Engineer: The target is the ECF RNA polymerase sigma factor SigW from Bacteroidales.

Target sequence: MQESSEYKTQFEEAYISYYARMKRFAQEYVIRQEDAENIVQDVFLDLWEQNLLLLSHTNLFAYLFTAVKNRCIDFLRHKTIVQKTTDKLQEDYMKALQIKFQSLEAFDGQLFSEPDIETVIQNAIESLPQKCREIFILNKIEGKKQKIIAQELNISINTVESQMAIAYKKLKETLKDYAPLLTFLLI

Starting minibinder: SVLRRLERLYLNYLIPRHNGVPISPELVREIKEFFAGLSPEERRIIAEDASGFQAVVDELREDVIRQ

The two are predicted to dock like this:
């Protein structure tokens, strides 16, 4: 009874913290907002049912990336069954989905020869200089707003912004071959 | 399944609740219709679920009554 109340609270915090990022990521690949929303909701329904909310921030981040990516791949695979149409907008939409499927499937095949995604994320973050790494983790992994980070670290918002810019530049180079992961990290 | 339907209503509810915005009249109607339409078996499934959906049920009912 008390455990179910704590679980509900932890679930709600995770959903609120990740919903916008996951929807923006999914929408990059599945294009239509309603499809992206359904994908994100399905990820969180599975998370709720599997009772996985005790993961560390980094492990939860990696789980959610993997889950949303895999559901995007499944959606794209299903949608790339070619059907003739006289609707130009539908034809353009299906062509865009095929391009997105090719890019995301290529990324997934690349991961076959790599350590798990948590290790890839950890190595990329560890490659950052310590000051920008701390700020990046607080903002992008733990979901803290930049104004709050500035207050808690007793530094200017301009310093937070400049350290984030350093982190972005270095991560774009470190993860240049991992475009979907880079996208998810930087949203 | 009835649990999946409850879960989706709850997820749709969480965003406006977090933003401090009233839930839409459409969502209010969906929640009311969901609870009014539950069979005795469906009520039993929700009550027996170990993942804590009874607390979700209680919150949705309370918030819908307030609006």
């Amino acid at each position: 009874m008390q455990e179910s109340s704590e679980y509900k609270t932890q679930f709600e915090e995770a959903y609120i913290s990740y919903y916008a990022r996951m929807k923006r990521f999914a929408q990059e690949y599945v294009i239509r907002q309603e499809d992206a929303e359904n994908i994100v909701q399905d990820v969180f329904l599975d998370l709720w049912e599997q009772n996985l909310l005790l993961l560390s921030h980094t492990n939860l981040f990696a789980y959610l990336f993997t889950a949303v990516k895999n559901r995007c791949i499944d959606f794209l695979r299903h949608k790339t069954i070619v059907q003739k149409t006289t609707d130009k907008l539908q034809e353009d939409y299906m062509k865009a989905l095929q391009i997105k499927f090719q890019s995301l499937e290529a990324f997934d095949g690349q991961l076959f020869s790599e350590p798990d995604i948590e290790t890839v994320i950890q190595n990329a973050i560890e490659s950052l200089p310590q000051k920008c790494r701390e700020i990046f983790i607080l903002n992008k992994i733990e979901g803290k707003k930049q104004k709050i980070i500035a207050q808690e670290l007793n530094i200017s918002i301009n310093t937070v912004e400049s350290q984030m810019a350093i982190a972005y530049k270095k991560l774009k180079e470190t993860l240049k071959d991992y475009a979907p992961l880079l996208t998810f990290l930087l949203i | 399944s009835v649990l999946r339907r409850l879960e989706r209503l709850y997820l749709n509810y969480l965003i406006p609740r977090h933003n401090g915005v009233p839930i839409s009249p459409e969502l209010v109607r969906e929640i009311k219709e969901f609870f009014a339409g539950l069979s005795p078996e469906e009520r039993r499934i929700i009550a027996e679920d170990a993942s804590g959906f009874q607390a979700v049920v209680d919150e949705l009912r309370e918030d819908v009554i307030r609006q």

All structures and binding changes here are computational predictions, not measurements.

Binder E7 rests on target L45 near the like-charged E49, and binder R17 forms a salt bridge with target E12 close to K8. Does E7I+R17K sacrifice binding strength?

Analyst: No, predicted strength improves, and this variant becomes the parent. I7 packs against target L45 and W48, while K17 has no steady contact. Replacing a repelled acid with a hydrophobic side chain probably helps, though the two mutations aren't separated.

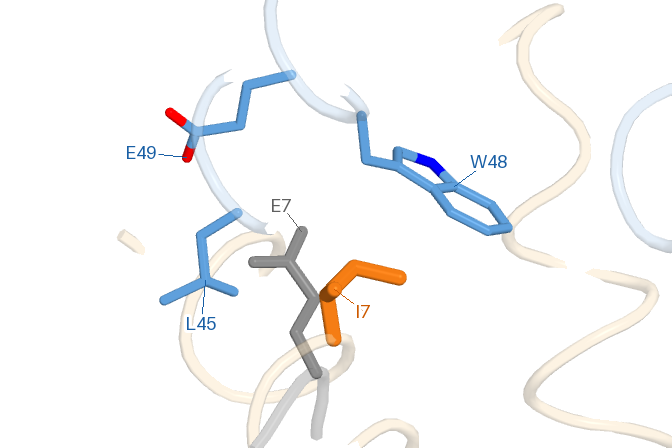
E7I beside target L45, W48 and E49, with the old side chain gray, the new one orange and target residues blue. In every panel, a dashed line is a polar contact in that particular model; the discussion ignores those that don't recur across predictions.

Engineer: Binder Y10 hydrogen-bonds to target K8 and E12 and touches W48, while binder L14 lies against target E12 and Y15. Is Y10V+L14H likely to gain or lose affinity?

Analyst: Likely to lose a great deal, so the parent stays. The binder can't be placed reliably, leaving no contacts to explain the loss.

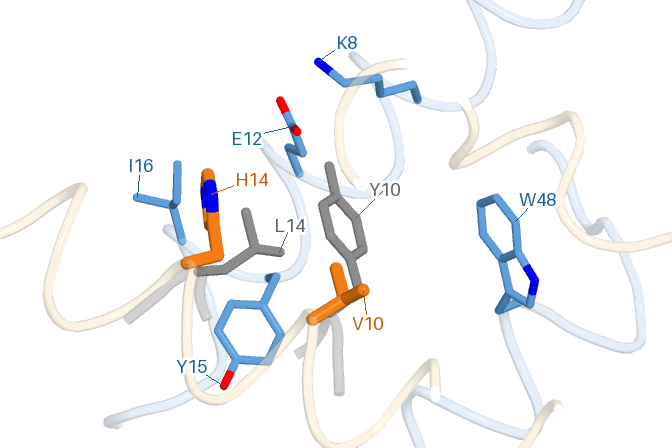
L14H and Y10V with target K8, E12, Y15, I16 and W48.

Engineer: Binder H18 touches target I16, and binder E59, on helix 4, pairs with target K8 near E12. How's binding affected by H18W+E59N?

Analyst: Negatively, in the prediction. W18 keeps the I16 contact, but N59 only grazes target K8 and E12, and binder Y10 stops packing against K8. The lost salt bridge is a plausible cause.

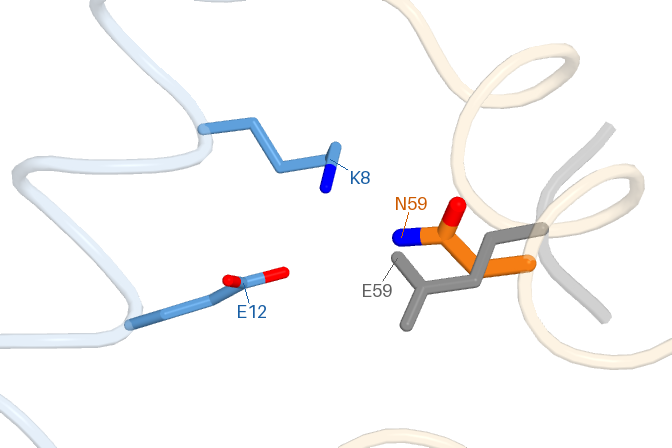
E59N with target K8 and E12.

Engineer: Binder R4 forms salt bridges with target D46 and E49 and leans on L45. Binder Y10 sits against target K8, E12 and W48. Does R4H+Y10K reduce affinity?

Analyst: Yes, predicted affinity falls sharply, and no dependable bound arrangement emerges. Giving up both the arginine's charge pairing and an aromatic ring may be too much, but there are no contacts to confirm that.

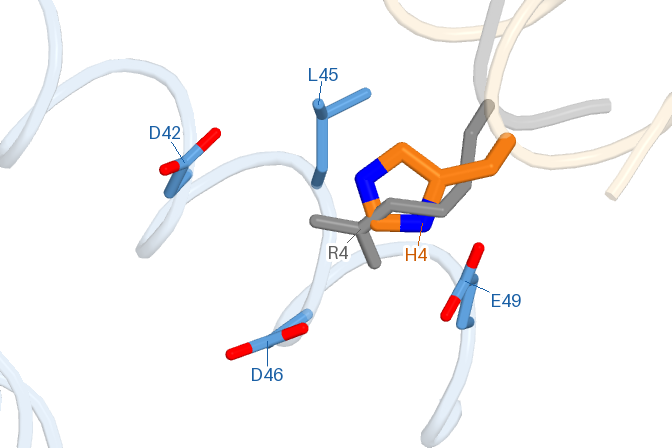
R4H with target D42, L45, D46 and E49.

Engineer: Binder I7 covers target L45 and W48, and binder I15 meets target Y15 and Y19. Does I7D+I15V sacrifice binding strength?

Analyst: Yes, modelled strength drops. D7 puts a negative charge back near target E49, and the shorter V15 hardly reaches the tyrosines. Binder R4, Y10 and V56 also lose some packing. Repulsion and poorer hydrophobic coverage could both contribute.

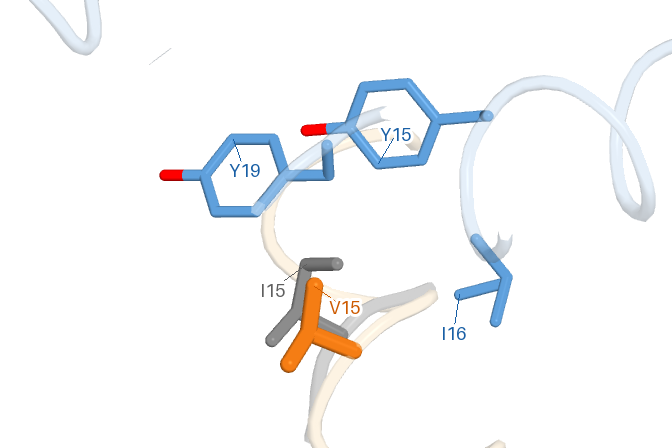
I15V with target Y15, I16 and Y19.

Engineer: Binder Y10 hydrogen-bonds to target K8 and E12, while binder S51, in a loop, just brushes target W48 and N51. Assess whether Y10W+S51R is likely to gain or lose affinity.

Analyst: Likely to gain, and this is the new parent. W10 gives up the hydrogen bonds but packs against target F11 as well as K8, E12 and W48. R51 lies on target Y7 and W48 and hydrogen-bonds to the backbone of W48 and E49. The backbone of binder L11 also gains a hydrogen bond to target Y15. Either larger side chain could help by covering more aromatic surface.

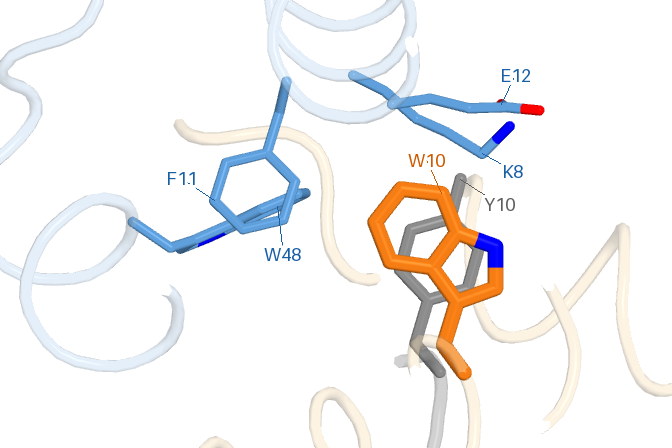
Y10W with target K8, F11, E12 and W48.

Engineer: Binder R8 hydrogen-bonds to target Q41 and pairs with D42, and binder A55 touches target K8. How's binding affected by R8L+A55V?

Analyst: It isn't, really, as modelled, so the parent stays. L8 settles on target L45, and V55 keeps the contact with target K8 while binder V56 loses it. New packing may offset the lost polar contacts, or those may be worth little.

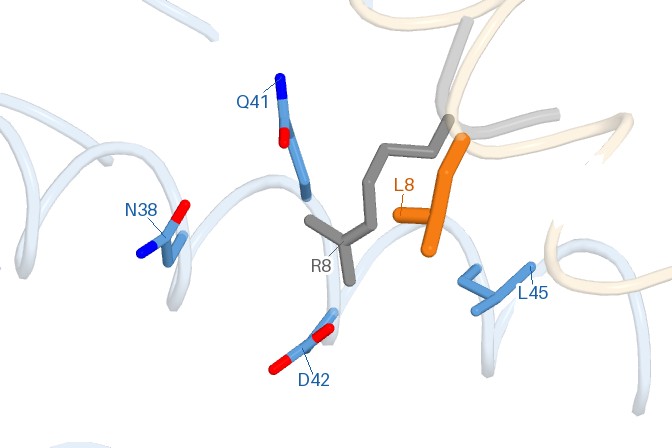
R8L with target N38, Q41, D42 and L45.

Engineer: Binder L14 rests on target E12 and Y15, and binder E59 pairs with target K8. Does L14F+E59D reduce affinity?

Analyst: Yes, computed affinity drops steeply. Yet F14 adds a contact with target I16, and D59 keeps the salt bridge. Binder L11 loses its backbone hydrogen bond to target Y15, so the ring may shift the helix, but the contacts don't fully explain so large a loss.

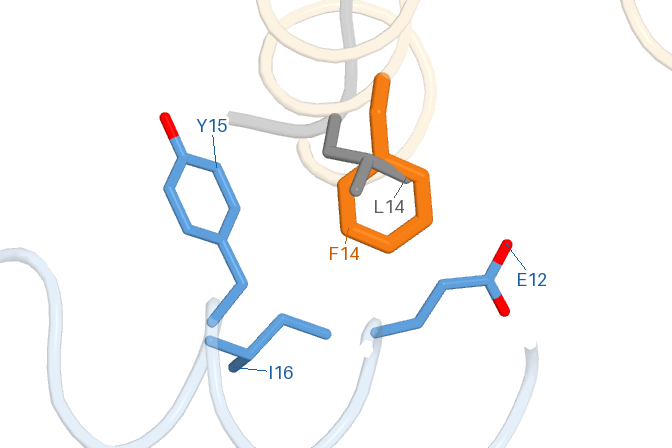
L14F with target E12, Y15 and I16.

Engineer: Binder K17 has no steady partner, while binder L14 sits against target E12 and Y15. Does L14E+K17N sacrifice binding strength?

Analyst: Yes, a large loss is predicted. E14 touches the same residues but brings its negative charge beside target E12, and N17 stays unengaged. Repulsion where leucine offers nonpolar packing is the likelier cause.

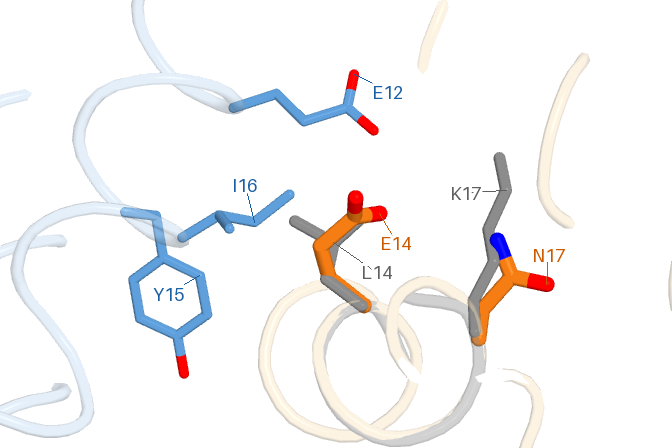
L14E and K17N with target E12, Y15 and I16.

Engineer: Binder I7 contacts target L45 and W48, and binder F53, on helix 4, also meets W48. Is I7L+F53R likely to gain or lose affinity?

Analyst: Likely neither; affinity is expected to hold, and the parent is kept. Both new side chains retain those partners, although binder L11 loses its hydrogen bond to target Y15. Leucine seems to stand in for isoleucine, and arginine's long side chain can lie against a tryptophan ring.

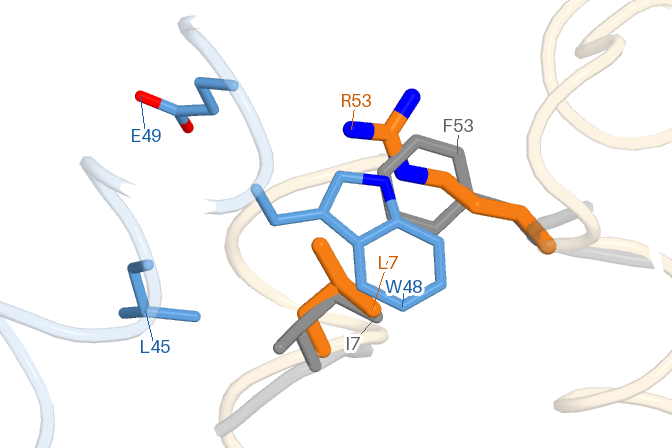
I7L and F53R with target L45, W48 and E49.

Engineer: Binder L3 makes no lasting target contact, and the backbone of binder A50, in the loop, hydrogen-bonds to target S4. How's binding affected by L3E+A50G?

Analyst: Positively, by prediction, and the variant becomes the parent. Binder E3 has no steady contact either, and G50 only skims target S4, so the contacts don't explain the gain.

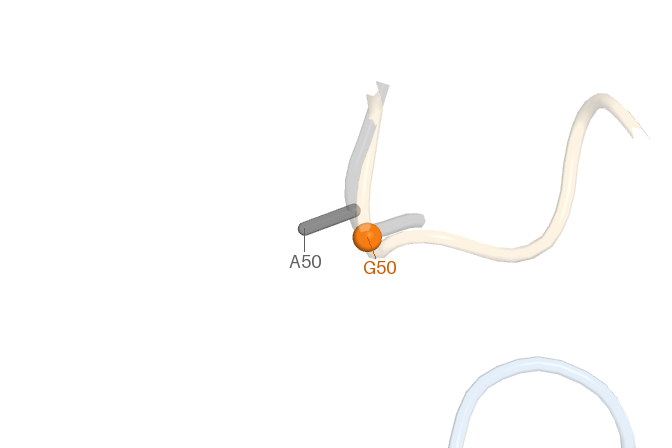
A50G, with no target residue near enough to draw.

Engineer: Binder W10 packs against target K8, F11, E12 and W48, and binder L14 against target E12 and Y15. Does W10F+L14F reduce affinity?

Analyst: Yes, predicted affinity is much lower. F10 no longer reaches target F11, while F14 again adds target I16. Binder L11 loses its bond to target Y15, and contacts around the binder's loop rearrange. A smaller ring at 10 and a bulkier residue at 14 may both fit less well.

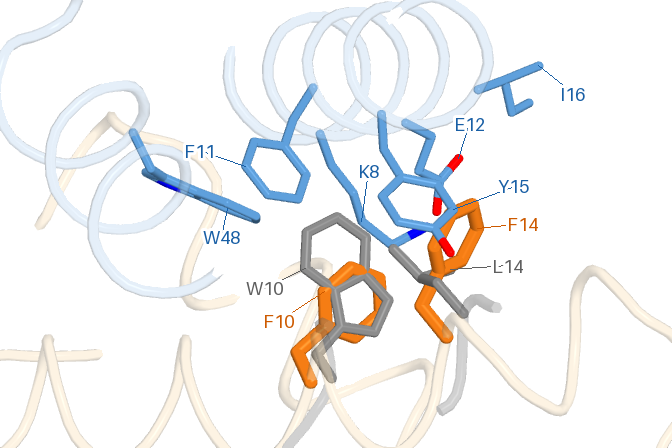
W10F and L14F with target K8, F11, E12, Y15, I16 and W48.

Engineer: Binder R4 pairs with target D46 and E49, and binder L11 nestles among target F11, Y15, Q41 and L45. Does R4P+L11V sacrifice binding strength?

Analyst: Yes, computed strength declines. P4 loses the salt bridges and V11 loses target L45, although binder H18 gains a hydrogen bond to target E12. Either loss could matter, and proline may also disturb helix 1.

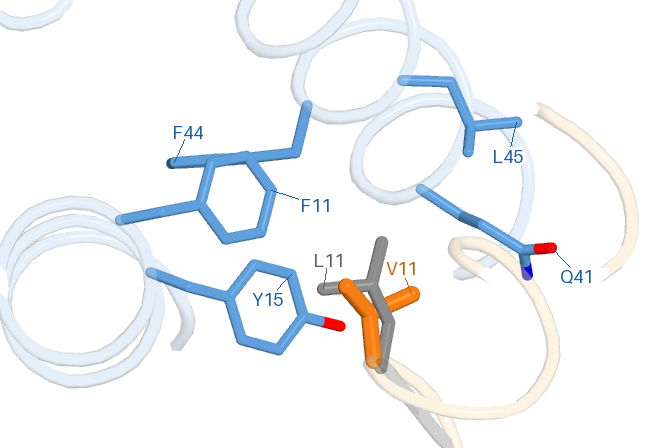
L11V with target F11, Y15, Q41, F44 and L45.

Engineer: Binder R4 lies on target L45 and E49 while bridging to D46 and E49, and binder E59 pairs with target K8. Assess whether R4W+E59D is likely to gain or lose affinity.

Analyst: Likely to lose. W4 keeps only the packing against target E49, whereas D59 still pairs with K8. That points toward the missing positive charge at position 4, though the shorter acid may share the blame.

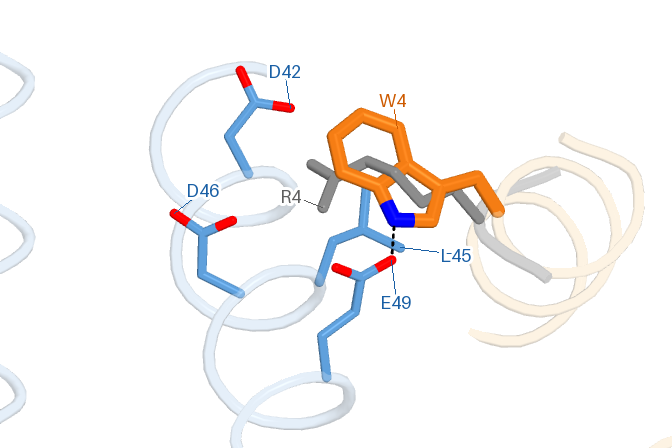
R4W with target D42, L45, D46 and E49.

Engineer: Binder L14 touches target E12 and Y15, and binder I15 touches target Y15 and Y19. How's binding affected by L14H+I15F?

Analyst: Very negatively, as modelled. H14 hydrogen-bonds to target E12 but leaves Y15, and F15 loses target Y19. Binder L11, H18 and R51 also lose interactions. Rings here probably fit the target's tyrosines less well than the branched aliphatic side chains do.

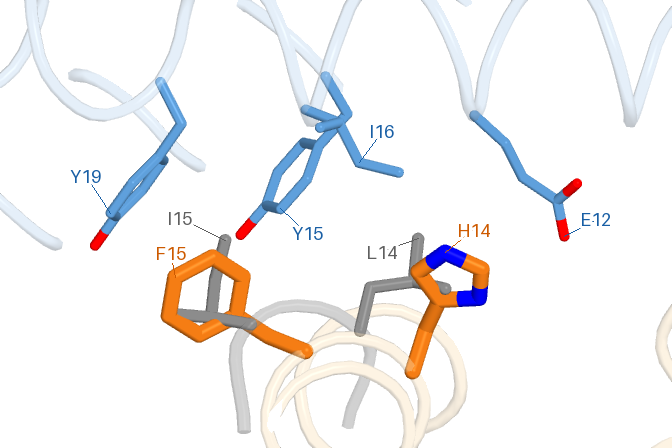
I15F and L14H with target E12, Y15, I16 and Y19.

Engineer: Binder R8 engages target Q41, D42 and L45. Binder R51 lies on target Y7 and W48 and bonds to the backbone of W48 and E49. Does R8K+R51Y reduce affinity?

Analyst: No, predicted affinity stays about the same, and the parent remains. Binder K8 keeps only target L45, Y51 makes glancing contacts, and binder L11 loses target Q41. The contacts don't explain this tolerance, but it suggests neither arginine is essential.

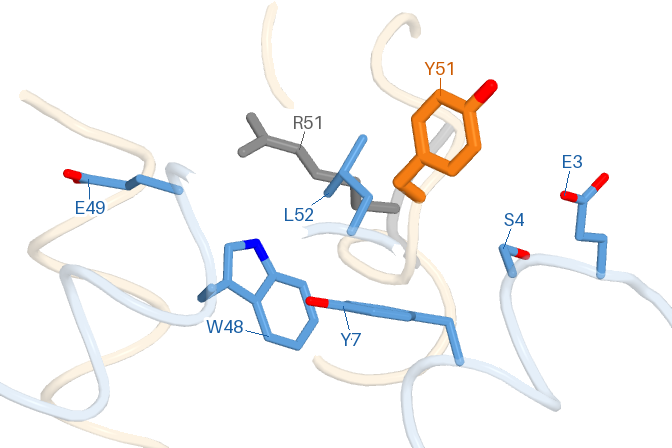
R51Y with target E3, S4, Y7, W48, E49 and L52.

Engineer: Which design is best overall?

Analyst: The one carrying L3E+E7I+Y10W+R17K+A50G+S51R. It is predicted to bind far better than the start, with a confidently modelled interface.

Final sequence: SVERRLIRLWLNYLIPKHNGVPISPELVREIKEFFAGLSPEERRIIAEDGRGFQAVVDELREDVIRQ

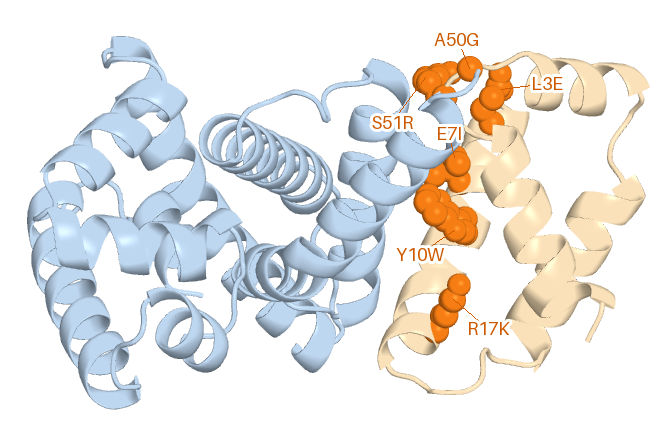
The final complex, with the target pale blue, the binder pale orange and side chains that differ from the start as orange spheres.

Engineer: What does this target want from a binder?

Analyst: The predictions favor a hydrophobic face on binder helix 1, set against target F11, Y15, Y19, L45 and W48. That means isoleucine or leucine at 7, tryptophan at 10, leucine at 11 and 14, and isoleucine at 15. They also favor complementary charges, with binder R4 against target D46 and E49, and binder E59 against target K8. Binder positions 8, 51 and 53 appear more forgiving.

They argue against acids at binder 7 or 14, beside target E49 and E12, and against rings at 14 or 15, smaller side chains at 10, 11 or 15, and losing the charge at 4 or 59. Every variant that replaces L14 is predicted to be far worse. Since all the mutations come in pairs, each single-position preference remains an inference.